# Editing a nanobody against an archaeal nucleotidyl transferase domain

The target is a polymerase nucleotidyl transferase domain-containing protein from Nitrososphaerota, possibly just one domain of it: MSRESSFDIYIEEGKRLSYLFRNLRKILQDVKYEINLLLPGSEVYLFGSTAKERYTALSDVDLLVVSDVNDSEKITMVKSTLKRKYIDYPFEFHIVDRSTYERWYKRFLSEDELVKI

The starting binder is a nanobody: QVQLQESGGGLVQAGGSLRLSCAASGRISSNLAIGWFRQAPGKEREFVAAILWSSGKTNYADSVKGRFTISRDNAKNTVYLQMNSLKPEDTAVYYCAAKFLFSRAGGEDYWGQGTQVTVSS

Modelled complex:
């Protein structure tokens, strides 16, 4: 396969992901609503390459959910529920408690790397 | 799992310098954050500095900015804290700590045993 052909495939996937990203704000408001039905009081952030608008066809849309709940069985059930509901989206749900968020995540994710929904 | 071993602590005069090392062994991956926390007698453990393994991005507590530098050596799986212009208030047990960010399985922090730093006036 030629270099130009591989490049064209990458460009087309980038265009598709760009289109999804342009509509992503509306979708993420629905996701935030669903998360808060399951984990009331949660903050939801978009991070990583999508938060920097440096998405590619190979990238997931990474969501950081900061919750006061630390029950691992409930967290697992919530992740499963969200994954089933949003199976057609490239979402990755990372659910952490507030102390872990403050100790680690907040320090490395600046305003352009962590966008509150 | 990650294991962390600190070294390089000791006694130093105010204004002096010291370099701490944190050797990491076990599973090292791009999403690992490693850093330093310290605890002085009678005080709560506080953040000092941290580095993200993948990007090398750093973060510092305000009290150490401009004096301390965190860095990593990928070949040795080691993180360093270069401490310059040391003050008596920097006296503490320094703990290396690590966390896998964005990991389903990495729910816990990993902690070293601590190394004593004593800054005399």
């Amino acid at each position: 396969m030629s270099r130009e052909s591989s490049f064209d495939i990458y460009i087309e996937e980038g265009k598709r992901l760009s289109y999804l990203f342009r509509n992503l704000r509306k979708i993420l408001q629905d996701v935030k609503y669903e998360i808060n039905l399951l984990l009331p009081g949660s903050e939801v952030y978009l991070f990583g390459s999508t938060a920097k608008e440096r998405y590619t066809a190979l990238s997931d849309v990474d969501l950081l959910v900061v919750s006061d709940v630390n029950d691992s069985e409930k967290i697992t059930m919530v992740k499963s529920t969200l994954k089933r509901k949003y199976i057609d989206y490239p979402f990755e749900f990372h659910i952490v408690d507030r102390s872990t968020y403050e100790r680690w995540y907040k320090r490395f994710l600046s305003e352009d790397e962590l966008v509150k929904i | 799992q990650v294991q962390l071993q600190e070294s390089g602590g000791g006694l130093v005069q105010a204004g002096g310098s010291l370099r701490l090392s944190c050797a990491a062994s076990g599973r090292i991956s791009s999403n690992l954050a490693i850093g330093w926390f310290r605890q002085a007698p009678g005080k709560e453990r506080e953040f000092v500095a941290a580095i993200l393994w993948s990007s090398g991005k750093t973060n510092y507590a305000d009290s150490v900015k401009g004096r301390f530098t965190i860095s990593r050596d990928n070949a040795k799986n080691t993180v360093y804290l270069q401490m310059n212009s040391l003050k008596p208030e920097d006296t503490a047990v320094y703990y290396c700590a690590a966390k896998f960010l964005f990991s389903r399985a990495g729910g816990e922090d990993y902690w070293g045993q601590g190394t004593q730093v004593t800054v005399s006036s």

The site on the target includes a helical stretch bearing Thr100, Arg103, Trp104, Tyr105, Arg107 and Phe108. Strands contribute Phe47, Leu64, Glu92 and His94, among others, and loops add Asp60, Leu109 and Glu113. The nanobody meets this surface with all three CDR loops and part of its framework.

All structures and binding changes here are a computational model's predictions, not experimental observations. Residues are numbered sequentially along each chain, with no antibody scheme. Every edit is to the binder, and each variant is built on and compared with the reference, the best design so far.

## Lys99→Asn

Lys99, in CDR3, rests against the target's Trp104. Binding after Lys99→Asn is predicted to be better than that of the starting design, so this variant becomes the reference.

Asn99 keeps the same contact. A shorter, neutral side chain may be easier to accommodate beside the indole ring, though the contacts alone don't explain the gain.

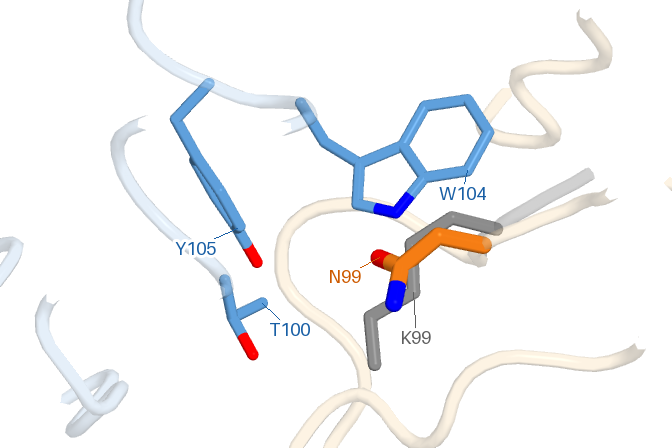
Lys99→Asn near the target's Thr100, Trp104 and Tyr105, with the old side chain gray, the new one orange and target residues blue. Throughout, dashed lines are the polar contacts of just the one model drawn; the description keeps to bonds found in a majority of the models.

## Ala33→Asp, Leu52→Ile and Asn59→Asp

Ala33 in CDR1 contacts the target's Trp104 and Phe108. In CDR2, Leu52 meets target Phe108, while Asn59 lies against target Arg107 and hydrogen-bonds to its backbone. The predicted outcome for binding is a large decline.

The model cannot place this variant reliably. A carboxylate against aromatic rings is a plausible culprit, since burying charge is costly, but no edit is isolated.

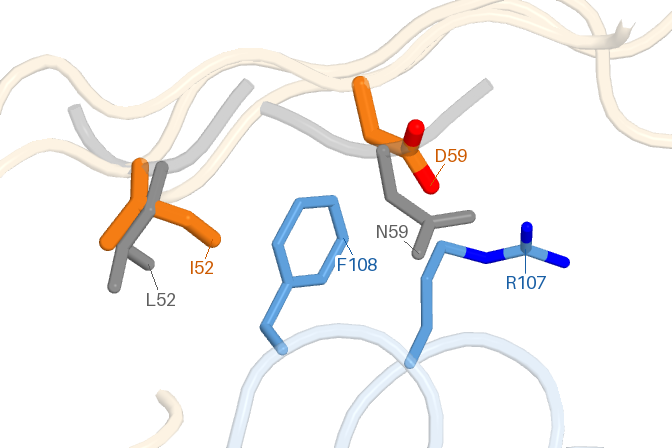
Asn59→Asp and Leu52→Ile with the target's Arg107 and Phe108.

## Ala33→Asp, Asn99→Ile and Ser103→Gly

Ala33 and Asn99 both contact the target's Trp104, with Ala33 also reaching Phe108. Ser103, in CDR3, grazes target Tyr105. These edits make the nanobody bind far worse in the model.

Again no dependable complex emerges. Asp33 is shared with the previous variant, which adds suspicion without clearing the other edits.

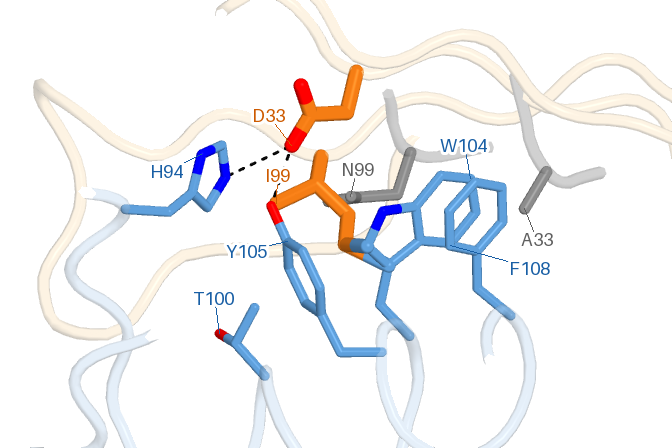
Asn99→Ile and Ala33→Asp among target residues including Trp104, Tyr105 and Phe108.

## Ala33→Thr, Ser54→Gly and Ala105→Glu

Ala33 sits against the target's Trp104 and Phe108, whereas Ser54 in CDR2 and Ala105 in CDR3 have no consistent contact. Relative to the reference, the variant is a better predicted binder, and all three edits carry forward.

Thr33 keeps both aromatic partners, and Gly54 and Glu105 remain unengaged. The binder's Leu101 gains contact with target Trp104, while its Lys57 loses a salt bridge to target Glu113. A small repositioning may help, but no single edit can take the credit.

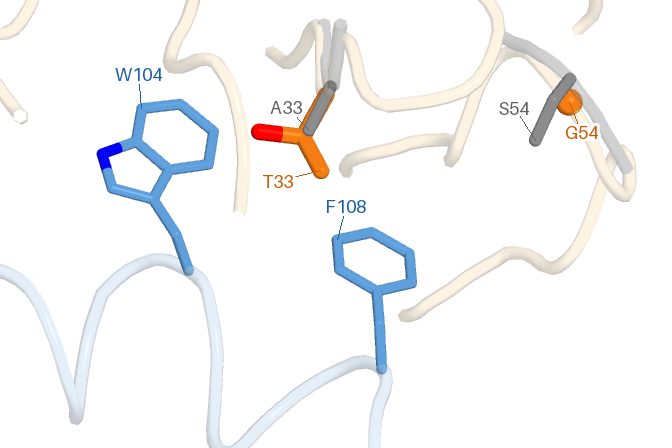
Ala33→Thr and Ser54→Gly with the target's Trp104 and Phe108.

## Phe102→Gln

Phe102, in CDR3, nestles among the target's Phe47, His94, Tyr105 and Leu109, and makes a backbone hydrogen bond to that tyrosine. Predicted binding after Phe102→Gln is far worse than the reference's.

Gln102 keeps that bond and adds another to target His94, and binder Arg104 gains one to target Lys79. Of the original packing, however, only target Phe47 remains. Hydrogen bonds apparently cannot replace a ring filling this largely hydrophobic pocket.

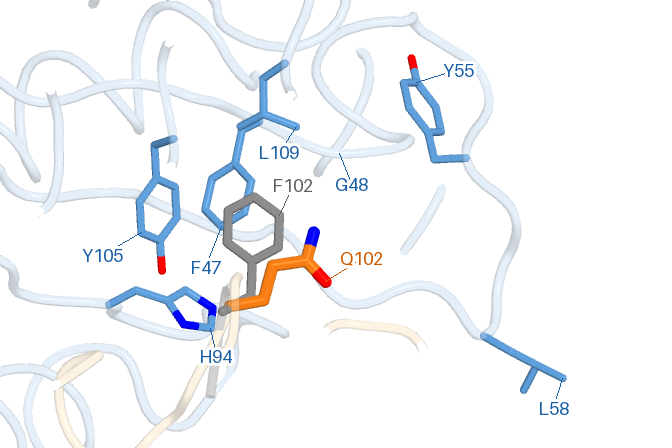
Phe102→Gln among target residues including Phe47, His94, Tyr105 and Leu109.

## Arg104→Tyr

The binder's Arg104, in CDR3, forms a salt bridge with the target's Glu92. With tyrosine in its place, the predicted outcome is a decline in binding.

Tyr104 finds no lasting partner. Losing the charge pair is the likely cost.

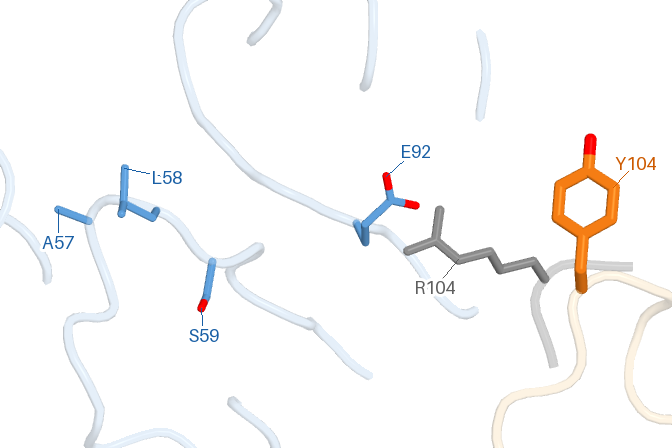
Arg104→Tyr near the target's Ala57, Leu58, Ser59 and Glu92.

## Leu101→Asp, Phe102→Leu and Ser103→Phe

In CDR3, Leu101 lies against the target's Trp104 and Tyr105, Phe102 fills its pocket, and Ser103 brushes target His94. Together these edits are expected to make binding much weaker.

No trustworthy pose results. Putting charge on an aromatic surface, removing the pocket's ring and adding bulk next door could each contribute.

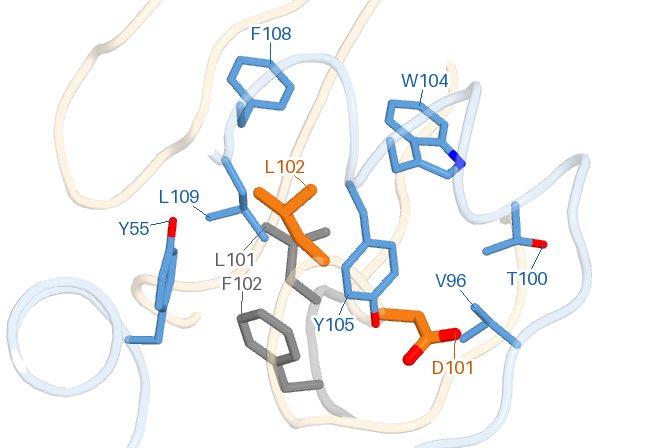
Phe102→Leu and Leu101→Asp laid onto the reference's pose, near target Trp104, Tyr105 and Leu109.

## Phe102→Val

Here the ring that contacts the target's Phe47, His94, Tyr105 and Leu109 gives way to valine. Relative to the reference, this makes a far poorer predicted binder.

Val102 retains the backbone hydrogen bond and still meets target Phe47 and His94, but no longer packs against Tyr105 or Leu109. Binder Arg104 moves up against target Glu92, without making up the loss. Hydrophobicity alone seems insufficient: the pocket probably needs size and shape too.

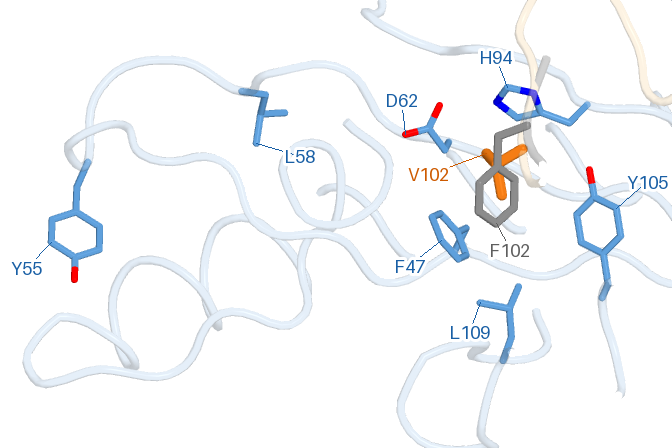
Phe102→Val among target residues including Phe47, His94, Tyr105 and Leu109.

## Thr58→Leu and Gly107→Pro

Thr58 in CDR2 only skims the target's Phe108, and Gly107 in CDR3 only skims its Thr100. Binding after these edits is predicted to be better, and the variant becomes the reference.

Leu58 remains marginal, while Pro107 lightly touches target Ile95, Val96 and Thr100. Binder Leu101 now reaches target Leu109, and binder Arg104 lies against target Glu92. Proline may steady CDR3 in a useful shape, although the two edits are not tested apart.

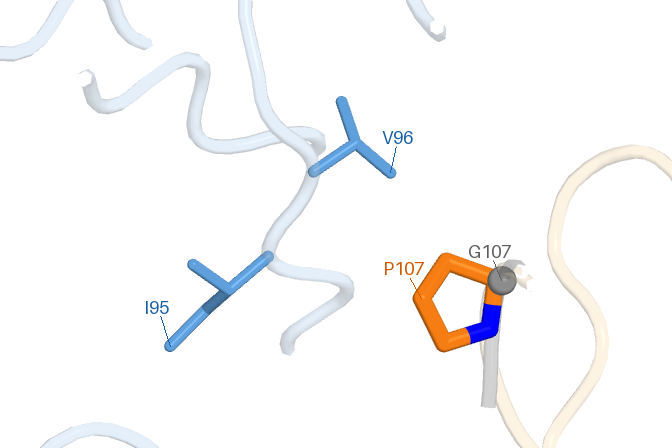
Gly107→Pro beside the target's Ile95 and Val96.

## Thr33→Ala

Thr33 contacts the target's Trp104 and Phe108, and this edit restores the starting residue. The predicted outcome is essentially no change in binding, so Thr33 stays.

Ala33 meets the same rings, though binder Leu101 loses target Leu109. Either small, neutral residue appears to fit, which cautions against crediting threonine for the earlier gain.

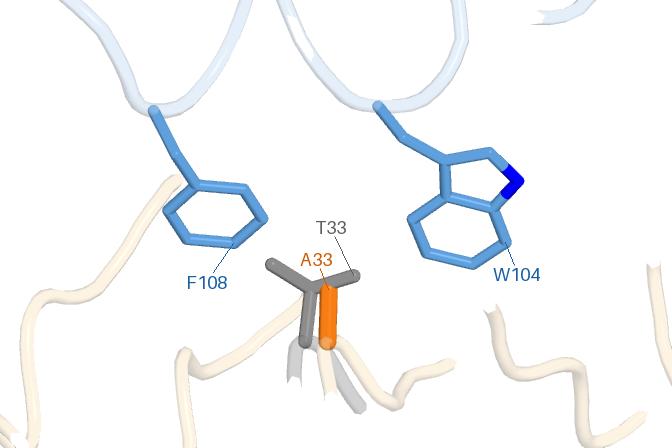
Thr33→Ala with the target's Trp104 and Phe108.

## Leu52→Ile and Asp109→Ile

Leu52 leans on the target's Phe108. Asp109, in CDR3, forms a salt bridge with target Arg103, and both hydrogen-bonds to and rests against target Trp104. The pair of edits makes the modelled binding far worse.

The complex becomes too uncertain to read. Isoleucine can make neither of aspartate's polar interactions, a likely cause, though position 52 may also contribute.

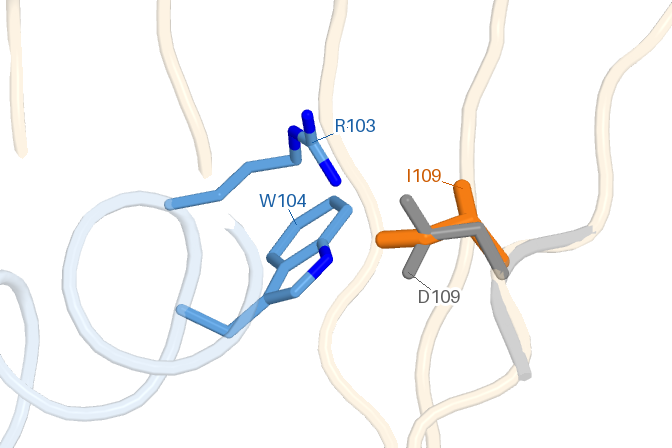
Asp109→Ile laid onto the reference's pose, with the target's Arg103 and Trp104.

## Phe100→Leu

Phe100, in CDR3, has only a glancing contact with the target's Tyr105. Relative to the reference, Phe100→Leu gives a roughly equivalent predicted binder, and the edit is not kept.

Leu100 is just as peripheral, and binder Phe102 picks up target Asp62. The ring at position 100 seems to contribute little directly.

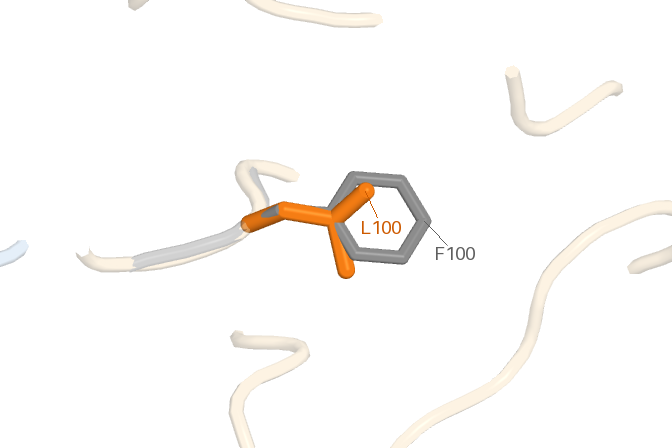
Phe100→Leu, with no target residue close enough to draw.

## Leu52→Met, Leu101→Ser and Phe102→Leu

Leu52 contacts the target's Phe108, and Leu101 spans its Trp104, Tyr105 and Leu109. Phe102 occupies the pocket, which in this reference includes target Leu64. Binding after these edits is predicted to be far worse.

The model settles on no clear arrangement. Shrinking two neighboring CDR3 side chains probably removes much hydrophobic contact, but their shares and that of Met52 are unknown.

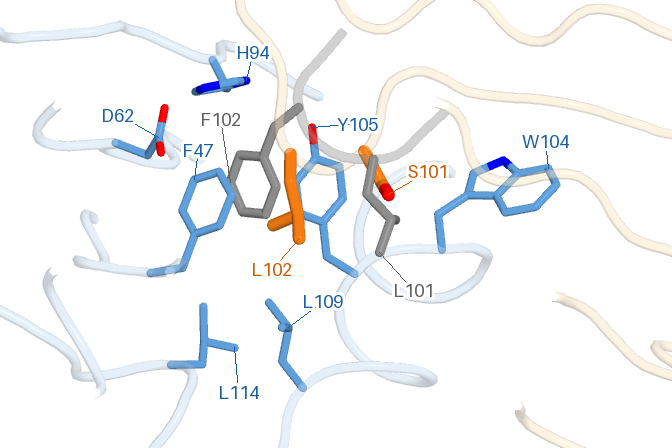
Phe102→Leu and Leu101→Ser near target residues including Phe47, Trp104, Tyr105 and Leu109.

## Thr33→Asp and Leu101→Ser

Both old residues touch the target's Trp104, with Thr33 extending to its Phe108 and Leu101 to its Tyr105 and Leu109. The predicted outcome is a steep decline in binding.

There is no reliable pose to inspect. Both edits make the surface facing these hydrophobic residues more polar, so either could be responsible.

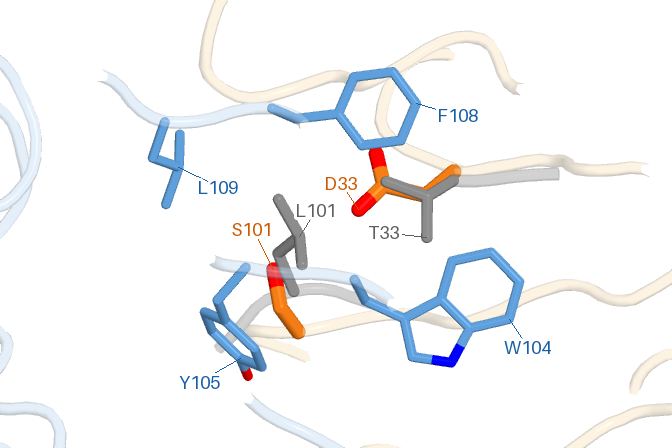
Leu101→Ser and Thr33→Asp laid onto the reference's pose, with target Trp104, Tyr105, Phe108 and Leu109.

## Asp109→Leu

This time Asp109, the partner of the target's Arg103 and Trp104, changes alone. Leucine makes the nanobody bind far worse in the prediction.

The binder's placement becomes uncertain from this single edit. Leucine resembles aspartate in shape but has no charge and accepts no side-chain hydrogen bond, so the polar interactions are probably what matters.

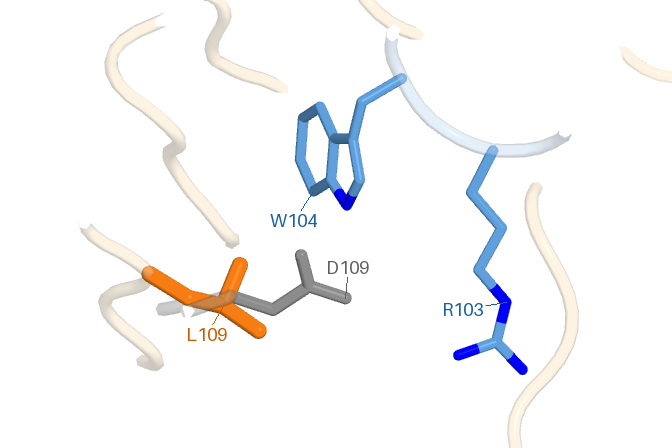
Asp109→Leu with the target's Arg103 and Trp104.

## Thr33→Glu, Phe102→Leu and Asp109→Trp

Thr33 meets the target's Trp104 and Phe108, Phe102 fills the pocket, and Asp109 pairs with target Arg103 and Trp104. Relative to the reference, the variant is a much poorer predicted binder.

No credible binding geometry appears. Positions 102 and 109 have each proved sensitive alone, so this says little about Glu33 itself.

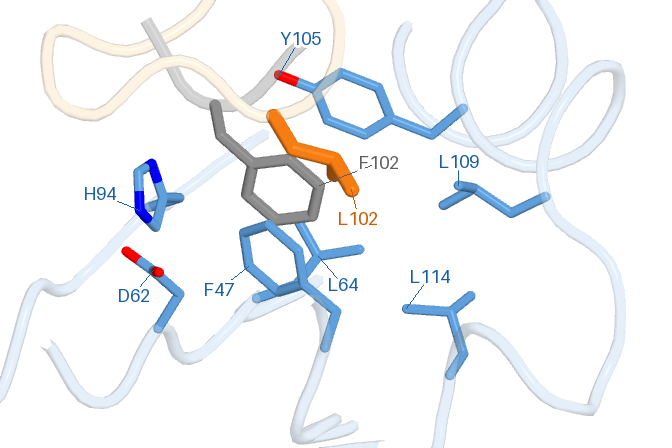
Phe102→Leu among target residues including Phe47, Leu64, His94 and Tyr105.

## Ala50→Gly, Leu58→Gln and Phe102→Asp

In CDR2, Ala50 sits against the target's Phe108 and Leu58 just reaches it, while Phe102 holds the pocket. Predicted binding after these edits is far below the reference's.

Asp102 only grazes target His94 and Tyr105, though binder Ser103 gains contact with that histidine. Around target Phe108, Gly50 makes faint contact, and Gln58 and Leu52 lose theirs. Binder Arg104 also stops packing against target Glu92. Both hydrophobic regions appear to loosen, so the loss cannot be pinned on one edit.

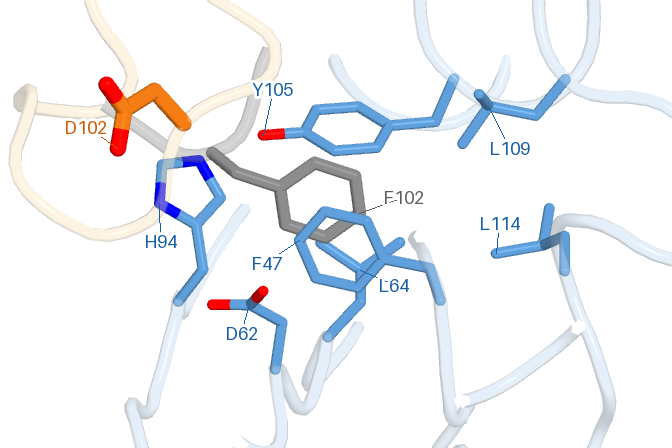
Phe102→Asp among target residues including Phe47, Leu64, His94 and Tyr105.

## Ile34→His

Ile34, in CDR1, makes only slight contact with the target's Trp104. The predicted outcome is about no change in binding, and the reference stands.

His34 has no steady target partner, which suggests the original contact was worth little.

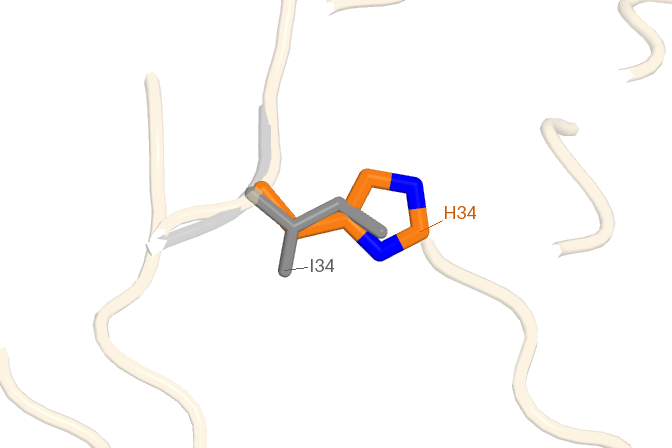
Ile34→His, with no target residue close enough to draw.

## The best design

The overall best carries Ala33→Thr, Ser54→Gly, Thr58→Leu, Lys99→Asn, Ala105→Glu and Gly107→Pro. It is predicted to bind far better than the start, with a confidently modelled interface.

Its sequence is: QVQLQESGGGLVQAGGSLRLSCAASGRISSNLTIGWFRQAPGKEREFVAAILWGSGKLNYADSVKGRFTISRDNAKNTVYLQMNSLKPEDTAVYYCAANFLFSREGPEDYWGQGTQVTVSS

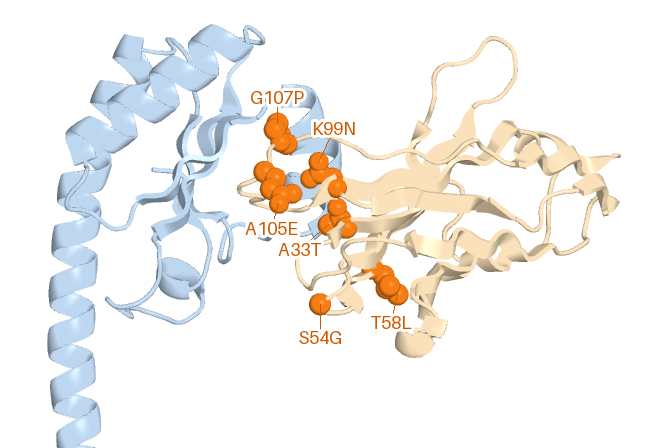
The final complex, with the target pale blue, the binder pale orange and side chains that differ from the start as orange spheres.

## What this target wants from a binder

The predictions favor a large aromatic side chain at binder position 102, filling the pocket formed by target Phe47, Leu64, His94, Tyr105 and Leu109. Neither glutamine nor valine substitutes for it. They also favor Asp109, paired with target Arg103 and Trp104, and Arg104, whose final salt bridges reach target Asp60 and Glu92.

Around the target's Trp104 and Phe108, the favored surface is uncharged and close-fitting: alanine or threonine at 33, asparagine over lysine at 99, and Ala50, Leu52 and Leu101, though these last three change only in combinations. Binder Phe37, Phe47, Lys57 and Ala97 also make contact but go untested. Positions 34 and 100 tolerate the replacements tried, and Pro107 with Leu58 is favored as a pair.

Avoid shrinking Phe102 or removing the charges at binder positions 104 and 109. Acids at 33 and polar residues at 101 also look risky, although that evidence comes only from variants with several edits.